User: What chemical problem does a binder face on this Uma2 family endonuclease from Myxococcota?

Advisor: The site combines a strand edge with a neighbouring helix. A binder has to satisfy exposed backbone hydrogen-bonding groups and cover hydrophobic side chains interspersed with arginines.

User: Here is the target: MPSAAASKFTEAEYLALERASDRKHEFVDGAIVAMAGARPPHNILAANVTAVLVLLARSRGCVTMSGDQRVHVPSTRLYAYPDVTVACGERRYNDDQPPSLLNPTLLVEVTSETTEDFDRGAKFLHYQAIASLREYLIVSHREPRVDHYRRMDDGQWLLTTRIGGGAVDLPVLGGGVALPEVYEGVALDEGA

And the starting 63-residue minibinder: MTEEEKEKEKEYKEKPEKYKKELEELAENLEEQGGKLEILGVQPKPEDPNRFTFLLRFEPKKK

The two are predicted to dock like this:
């Protein structure tokens, strides 16, 4: 049964749509996916994480970018807007308008009810293909939980899940992110 | 041991298996996207019961 959702688009078609749109879309495996409006817990979590990472990144020659920075993964053709992006050293962008970042060092996704499965699954598949990416954080909107993926050698990743409290160490930034700071002021979603 | 202590110990022992099952489900979902996710090890942290560490290997699906 064909539907409009089953149609495949080119990257050029995606970019043309995205330039003309007043809403953000991601490009995933040939599909154009509208980004839903974020709810307050998601937005507070993203802001808290941004604040912590800005301070850590400055001391390491890194910059932190908001959720309006598009990231492109040429090898998998992904275009996405991570909730927080950190890039260390020389930043490389493609020729898109606006430009897409090619070499993030650390990415953060704050989950929502509509994105959680994608953030934990297929997005990681795309992000792990970014050669510069050293760390990936998934911040849960449902419970005080941070999943931290750290790139190891030979295609291996170290996943550390922190629940309830404590801190997640971020070796690239020489510091950590404390869960109490991330979840400050957040009324967590009670849906299971 | 109190009942509260017994319940916390049970929860501690059951938490790593819960998150391992999440990873196994993730691995199943990723196969349709052309990848393989393999759980190579679990590193328990009895002194830090709210931290769970897994060593993972990702291998792209052969074209």
């Amino acid at each position: 049964m064909p539907s409009a959702a089953a149609s495949k688009f080119t990257e050029a078609e995606y970019l043309a749509l995205e330039r003309a749109s007043d809403r953000k879309h991601e490009f995933v495996d040939g599909a154009i996916v509208a980004m839903a409006g974020a709810r307050p817990p998601h937005n507070i979590l993203a802001a808290n994480v941004t604040a912590v990472l800005v301070l850590l990144a400055r001391s390491r020659g890194c910059v932190t970018m908001s959720g309006d920075q598009r990231v492109h993964v040429p090898s998998t053709r992904l275009y996405a807007y991570p909730d927080v992006t950190v890039a260390c050293g020389e930043r490389r962008y493609n020729d898109d308008q606006p430009p897409s970042l090619l070499n993030p060092t650390l990415l953060v996704e704050v989950t929502s009810e509509t994105t959680e499965d994608f953030d934990r699954g297929a997005k990681f598949l795309h992000y792990q293909a970014i050669a510069s990416l050293r760390e990936y954080l998934i911040v849960s909107h449902r419970e005080p939980r941070v999943d931290h993926y750290r790139r190891m050698d030979d295609g291996q990743w170290l996943l550390t899940t922190r629940i309830g409290g404590g801190a997640v160490d971020l070796p690239v930034l020489g510091g950590g992110v404390a869960l109490p700071e991330v979840y400050e002021g957040v009324a967590l979603d009670e849906g299971a | 041991m109190t009942e509260e202590e017994k319940e916390k110990e049970k929860e501690y022992k059951e938490k790593p298996e819960k998150y391992k099952k999440e990873l196994e489900e993730l691995a199943e979902n990723l196969e349709e996207q052309g990848g393989k996710l393999e759980i190579l090890g679990v590193q328990p942290k009895p002194e830090d019961p709210n931290r769970f560490t897994f060593l993972l290997r990702f291998e792209p699906k052969k074209k």

How do they meet?

Advisor: The binder's second strand pairs with the target's edge from Gly155 to Ile163, while its first helix lies across that sheet and reaches the target's helix. No binder here has been made or tested, so all structures and outcomes are predictions. Each trial mutates the parent, the best design so far.

User: What does p.Leu55Gln do?

Advisor: Predicted binding is reduced, so the parent stays. Leu55, on the binder's second strand, rests against target Gln156. Glutamine may offer a poorer nonpolar surface there, but the variant has no reliable pose in which to check.

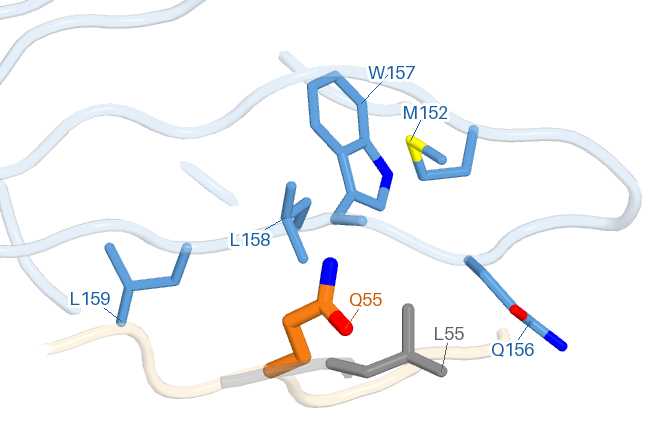
Binder p.Leu55Gln laid onto the parent's pose near target Gln156 and Leu158, with the old side chain gray, the new one orange and target residues blue. Here and below, any dashes link polar atoms that lie close in one sampled model; a bond that most other predictions lack is treated as absent in the text.

User: What about p.Asn50Tyr, p.Thr53Phe and p.Leu56Trp together?

Advisor: The modelled interaction gets much weaker, and the set is dropped. In the parent, loop residue Asn50 contacts target Ile163, while on the strand Thr53 hydrogen-bonds to target Thr160 and Leu56 lies against target Tyr149 and Leu159. The aromatics could crowd the paired strands, and phenylalanine lacks threonine's hydroxyl. With no dependable pose, the cause stays open.

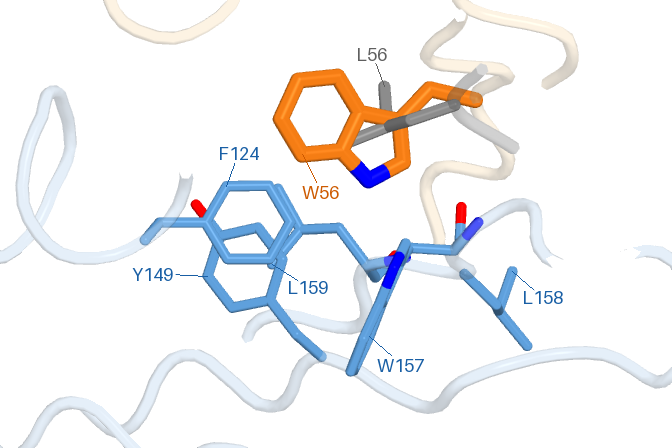
Binder p.Leu56Trp with target Phe124, Tyr149, Trp157, Leu158 and Leu159.

User: And p.Leu23Ala with p.Leu26Met, in the first helix?

Advisor: This variant is predicted to bind more weakly and is not kept. Binder Leu23 normally covers target Leu159, and binder Leu26 meets target Arg120 and Gly121. Alanine may leave a gap and methionine adds flexibility, though the uncertain pose confirms neither idea.

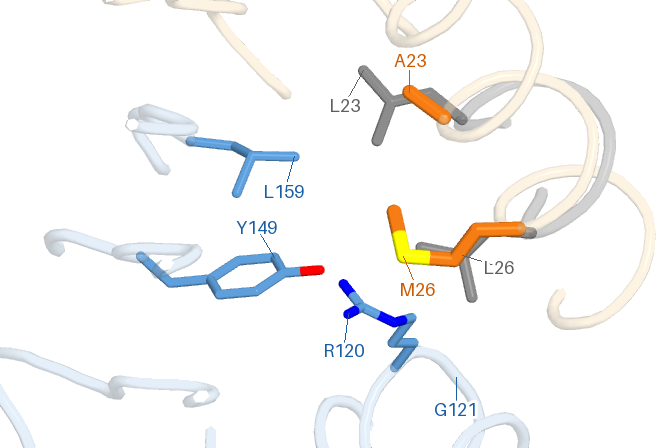
Binder p.Leu23Ala and p.Leu26Met with target Arg120, Gly121, Tyr149 and Leu159.

User: How do p.Tyr19Asp and p.Phe52Leu fare?

Advisor: Predicted binding is greatly reduced, leaving the parent in place. The binder's helical Tyr19 and strand residue Phe52 both lean on target Ile163, and Tyr19 also meets target Arg145. Removing both rings and adding a charge plausibly spoils that nonpolar patch, but the variant cannot be placed with confidence.

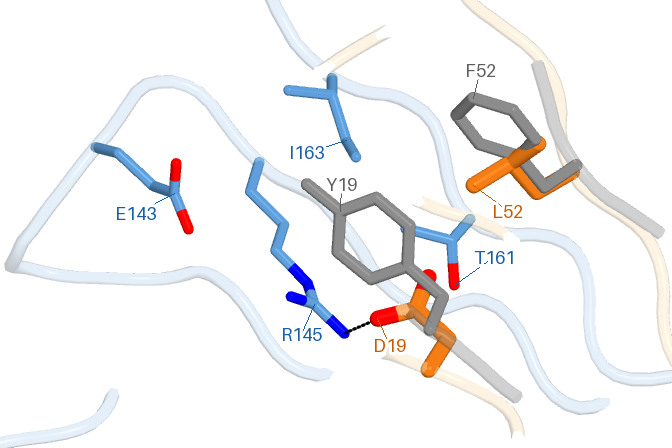
Binder p.Tyr19Asp and p.Phe52Leu with target Glu143, Arg145, Thr161 and Ile163.

User: What happens with p.Asn50Asp, p.Phe52Val and p.Phe58Leu?

Advisor: Predicted binding is improved, and all three enter the parent. At the strand's end, binder Phe58 lay against target Leu125 and Gln128; Leu58 instead meets target Phe124 and Trp157, perhaps fitting better between helix and sheet. Binder Asp50 and Val52 stop packing against target Ile163, yet all three positions keep their backbone hydrogen bonds. Binder Lys61 also gains a salt bridge to target Asp29 and contact with target Leu125. No single mutation can take the credit.

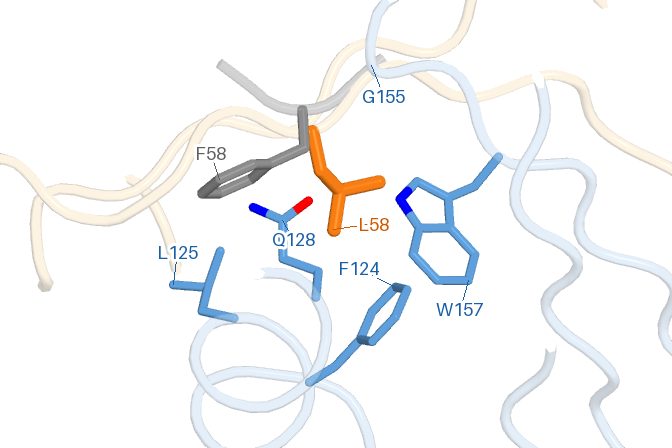
Binder p.Phe58Leu with target Phe124, Leu125, Gln128, Gly155 and Trp157.

User: What of p.Lys15Arg with p.Tyr19Phe?

Advisor: The modelled interaction gets stronger, so both are carried forward. In the binder's helix, Lys15 had no stable contact, whereas Arg15 reaches target Ile163. Phe19 retains tyrosine's contacts with target Arg145 and Ile163 and adds Thr161. Losing the hydroxyl may let the ring settle closer, although either mutation could supply the gain.

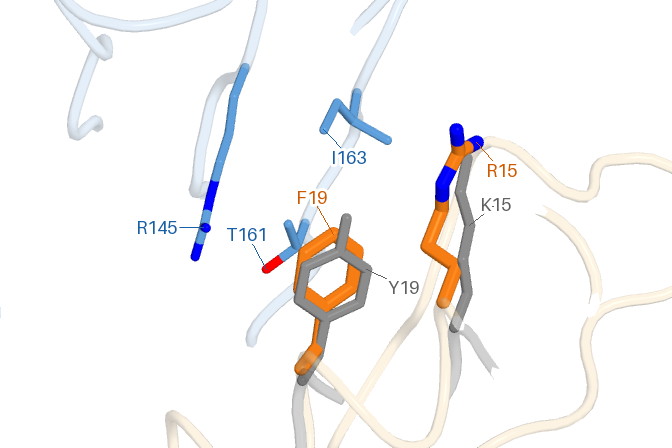
Binder p.Lys15Arg and p.Tyr19Phe with target Arg145, Thr161 and Ile163.

User: And p.Leu23Arg with p.Asp50Glu?

Advisor: The pair is far inferior by the score and is discarded. Arginine puts a charge where binder Leu23 covered target Leu159, probably a costly place to bury one. Glutamate might disturb the loop where binder Asp50 makes a backbone hydrogen bond to target Ile163. No trustworthy pose emerges to separate these possibilities.

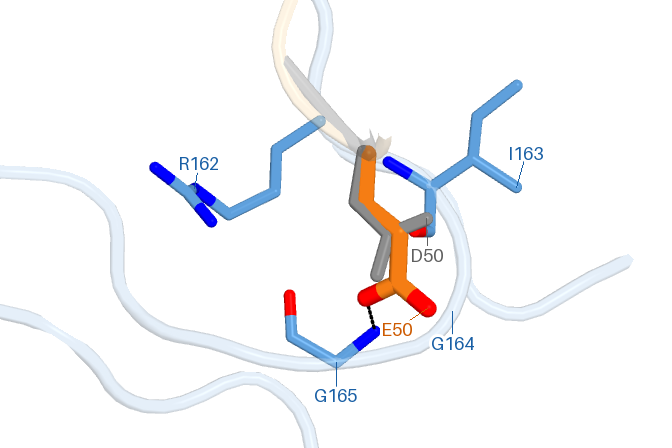
Binder p.Asp50Glu with target Arg162, Ile163, Gly164 and Gly165.

User: What do p.Val52Thr and p.Phe54Leu do on the second strand?

Advisor: They greatly reduce predicted binding, and neither is retained. Binder positions 52 and 54 keep their backbone hydrogen bonds to target Thr161 and Leu159, respectively, so the contacts do not explain the loss. Added polarity or reduced bulk might undermine the binder's own packing.

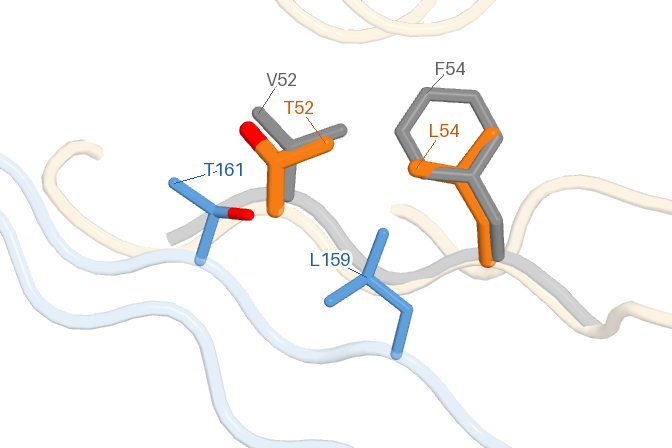
Binder p.Val52Thr and p.Phe54Leu with target Leu159 and Thr161.

User: How about p.Phe19Asn with p.Glu22Tyr?

Advisor: The modelled interaction gets weaker, so the parent stands. Binder Asn19 only grazes target Arg145 and Thr161 and loses the ring's contact with Ile163. One helical turn along, binder Tyr22 hydrogen-bonds to target Arg120 and lies against it and Arg145, but gives up glutamate's salt bridge to Arg145. The new contacts apparently fail to repay those losses.

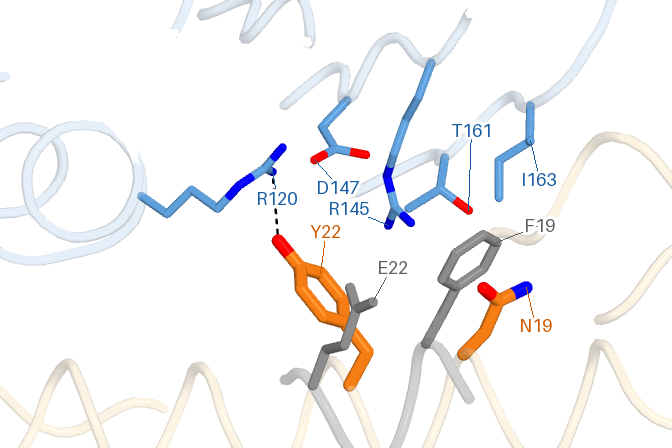
Binder p.Phe19Asn and p.Glu22Tyr with target Arg120, Arg145, Asp147, Thr161 and Ile163.

User: What follows from p.Leu23Gly and p.Arg51Phe?

Advisor: This design is predicted to bind much more weakly and is set aside. Binder Gly23 no longer reaches target Leu159, and binder Phe19 loses target Arg145 and Thr161. On the strand, Phe51 lies against target Thr160 and Arg162, as arginine did. Binder Asn29 and Gln33 gain hydrogen bonds to the target's backbone, which suggests a shifted helix. Glycine could loosen that helix, but phenylalanine may share the blame.

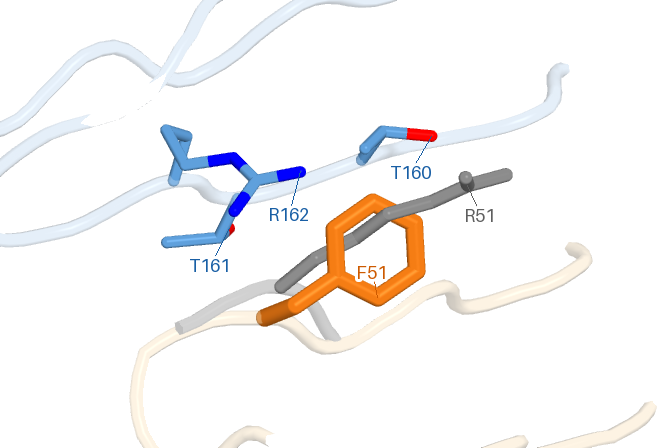
Binder p.Arg51Phe with target Thr160, Thr161 and Arg162.

User: And p.Glu11Ile with p.Arg51Ala?

Advisor: Predicted binding is improved, making this the new parent. Binder Arg51 held its positive charge close to target Arg162. Alanine only brushes that residue, Thr160 and Thr161, but presumably relieves the repulsion. Binder Leu55 also gains contact with target Leu158. Helix position 11 has no lasting target contact before or after, though an indirect contribution remains possible.

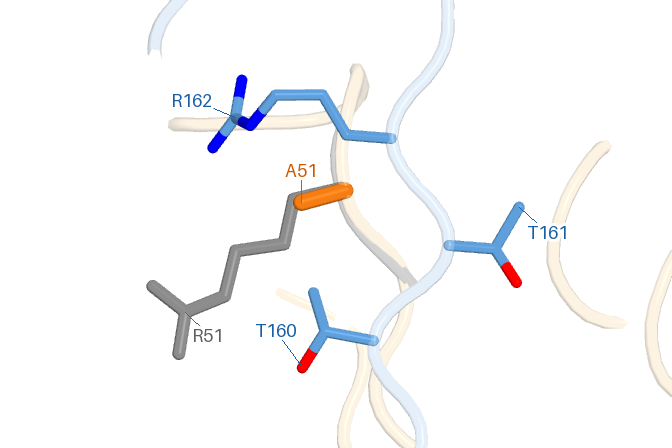
Binder p.Arg51Ala with target Thr160, Thr161 and Arg162.

User: What about p.Gln33Met, p.Ala51Phe and p.Phe54Leu?

Advisor: The modelled interaction gets much weaker, and the set is rejected. In the parent, binder Gln33 just reaches target Ala122, binder Ala51 skims the target's strand, and binder Phe54 lies on target Leu159. The new pose is unresolved. Phe51 and Leu54 have each appeared in another large loss, so both are suspects, but neither has been tried alone.

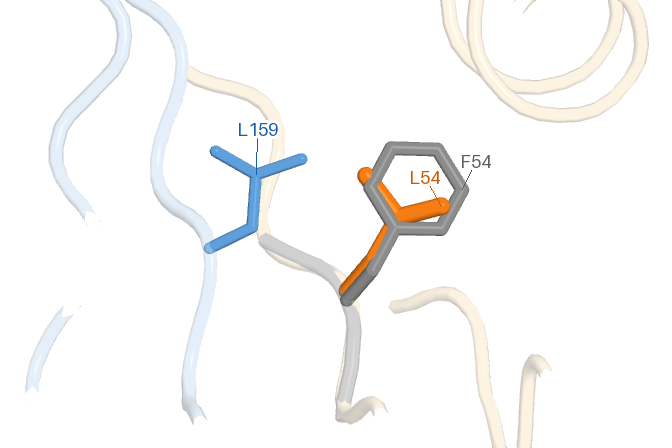
Binder p.Phe54Leu with target Leu159.

User: How do p.Leu56Asn and p.Lys61Val turn out?

Advisor: Predicted binding is greatly reduced, so neither is adopted. The binder takes a different pose, with Asn56 hydrogen-bonding to target Gln128. Gone are leucine's packing against target Tyr149 and Leu159 and its backbone bond to Trp157. In the binder's tail, Val61 touches target Asp29 but loses lysine's salt bridge and its contact with target Leu125. Losing a hydrophobic anchor may help dislodge the strand.

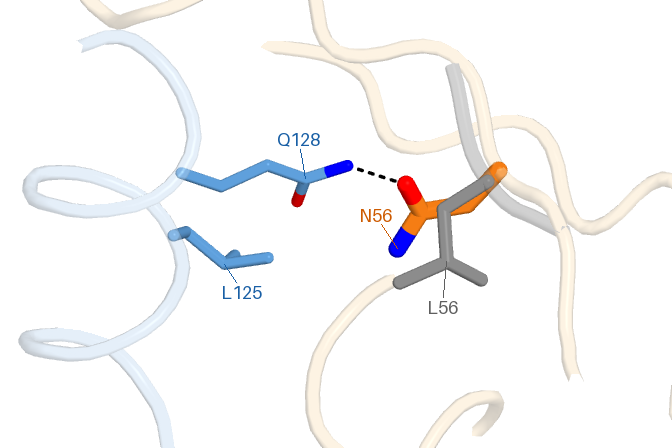
Binder p.Leu56Asn with target Leu125 and Gln128, the old binder laid onto the new pose.

User: What does p.Gln33Lys do by itself?

Advisor: Predicted binding is essentially unchanged, and the parent keeps glutamine. Either side chain makes only glancing contact from the binder's helix to target Ala122, consistent with a peripheral position that tolerates a charge.

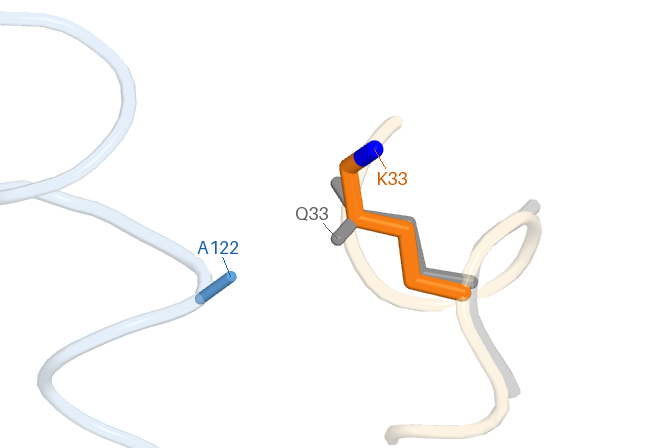
Binder p.Gln33Lys with target Ala122.

User: And p.Glu22Ile with p.Leu30Met?

Advisor: The modelled interaction stays about the same, so the parent remains. Binder Ile22 replaces the salt bridge to target Arg145 with packing, and binder Met30 covers target Gly121 and Leu125 as leucine did. Binder Lys18 and Asn29 gain target contacts, while binder Arg15, Leu23 and Leu56 lose some. These exchanges may roughly cancel.

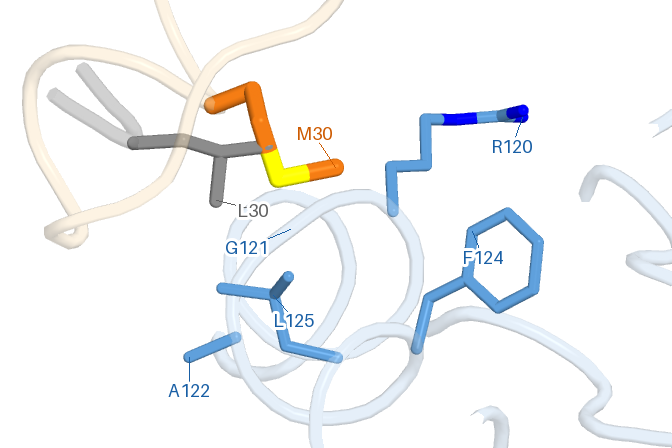
Binder p.Leu30Met with target Arg120, Gly121, Ala122, Phe124 and Leu125.

User: What is the effect of p.Pro16Met?

Advisor: The variant is predicted to bind more tightly and becomes the parent. The contacts offer no explanation: neither residue steadily touches the target, and binder Phe54 even loses its packing against target Leu159. Proline lacks a backbone NH and restricts local geometry, so replacing it may benefit the binder's first helix.

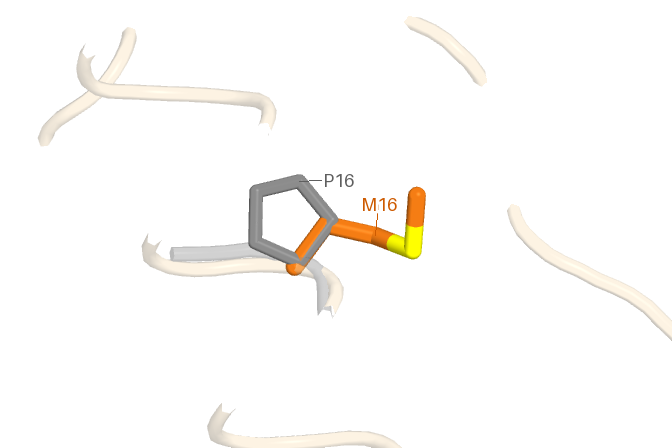
Binder p.Pro16Met, with no target residue close enough to be drawn.

User: What about p.Leu23Ile, p.Leu30Tyr and p.Pro44Glu?

Advisor: Predicted binding is about unchanged, and they are not carried forward. Binder Ile23 still covers target Leu159. Binder Tyr30 keeps target Leu125, loses Gly121 and hydrogen-bonds to Gln128. Loop position 44 stays clear of the interface. Among other shifts, binder Leu56 loses target Tyr149 and binder Leu58 loses its backbone bond to target Gly155, possibly offsetting any gain.

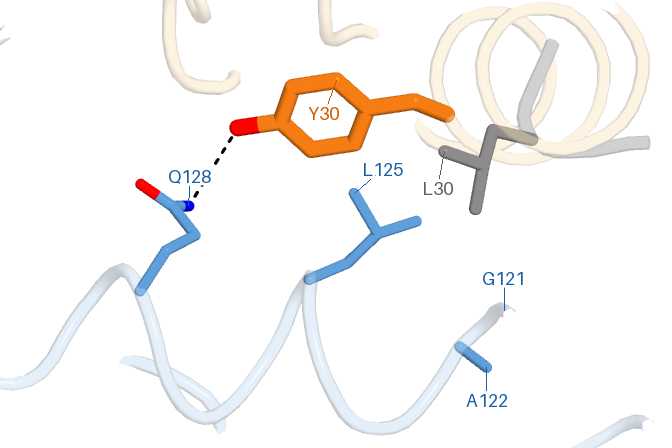
Binder p.Leu30Tyr with target Gly121, Ala122, Leu125 and Gln128.

User: Which design is best overall?

Advisor: The one carrying p.Glu11Ile, p.Lys15Arg, p.Pro16Met, p.Tyr19Phe, p.Asn50Asp, p.Arg51Ala, p.Phe52Val and p.Phe58Leu. It is far superior to the start by the score, with a confidently modelled interface.

Its sequence is: MTEEEKEKEKIYKERMEKFKKELEELAENLEEQGGKLEILGVQPKPEDPDAVTFLLRLEPKKK

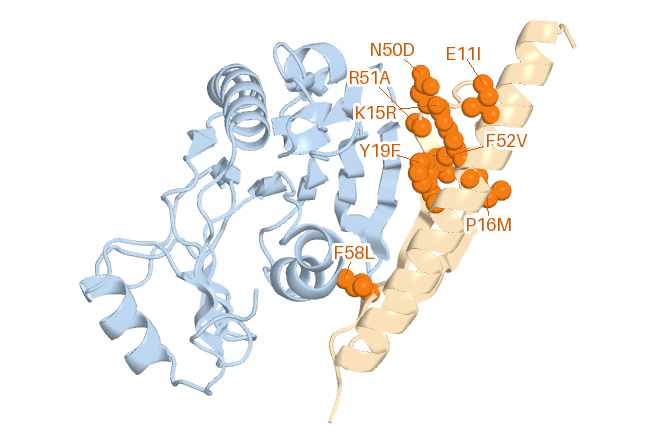
The final complex, target pale blue and binder pale orange, with side chains that differ from the start as orange spheres.

User: So what does this target want from a binder?

Advisor: The predictions favor a strand paired along the target's edge through the backbone of binder positions 50, 52, 54, 56 and 58. They favor Asp50, Val52 and Phe54 there, with Thr53 hydrogen-bonding to target Thr160. Leucines suit binder position 55 against target Gln156 and Leu158, position 56 against Tyr149 and Leu159, and position 58 against Phe124 and Trp157. Small, neutral Ala51 is preferred beside target Arg162, which pairs with binder Asp48.

On the binder's helix, they favor Arg15 against target Ile163, methionine over proline at 16, and Phe19 against target Arg145 and Thr161. Position 23 needs a substantial aliphatic side chain over target Leu159, while Leu26 and Leu30 cover the target's helix. Binder Glu22 complements target Arg145, although positions 22, 30 and 33 tolerate some variation.

The changes to avoid are small polar residues at binder position 19, tiny or charged ones at 23, polar ones at 55 or 56, added aromatic bulk at 50, 51, 53 or 56, and leucine at 54. Most were tried in combination, so these are tendencies in predicted binding rather than isolated effects.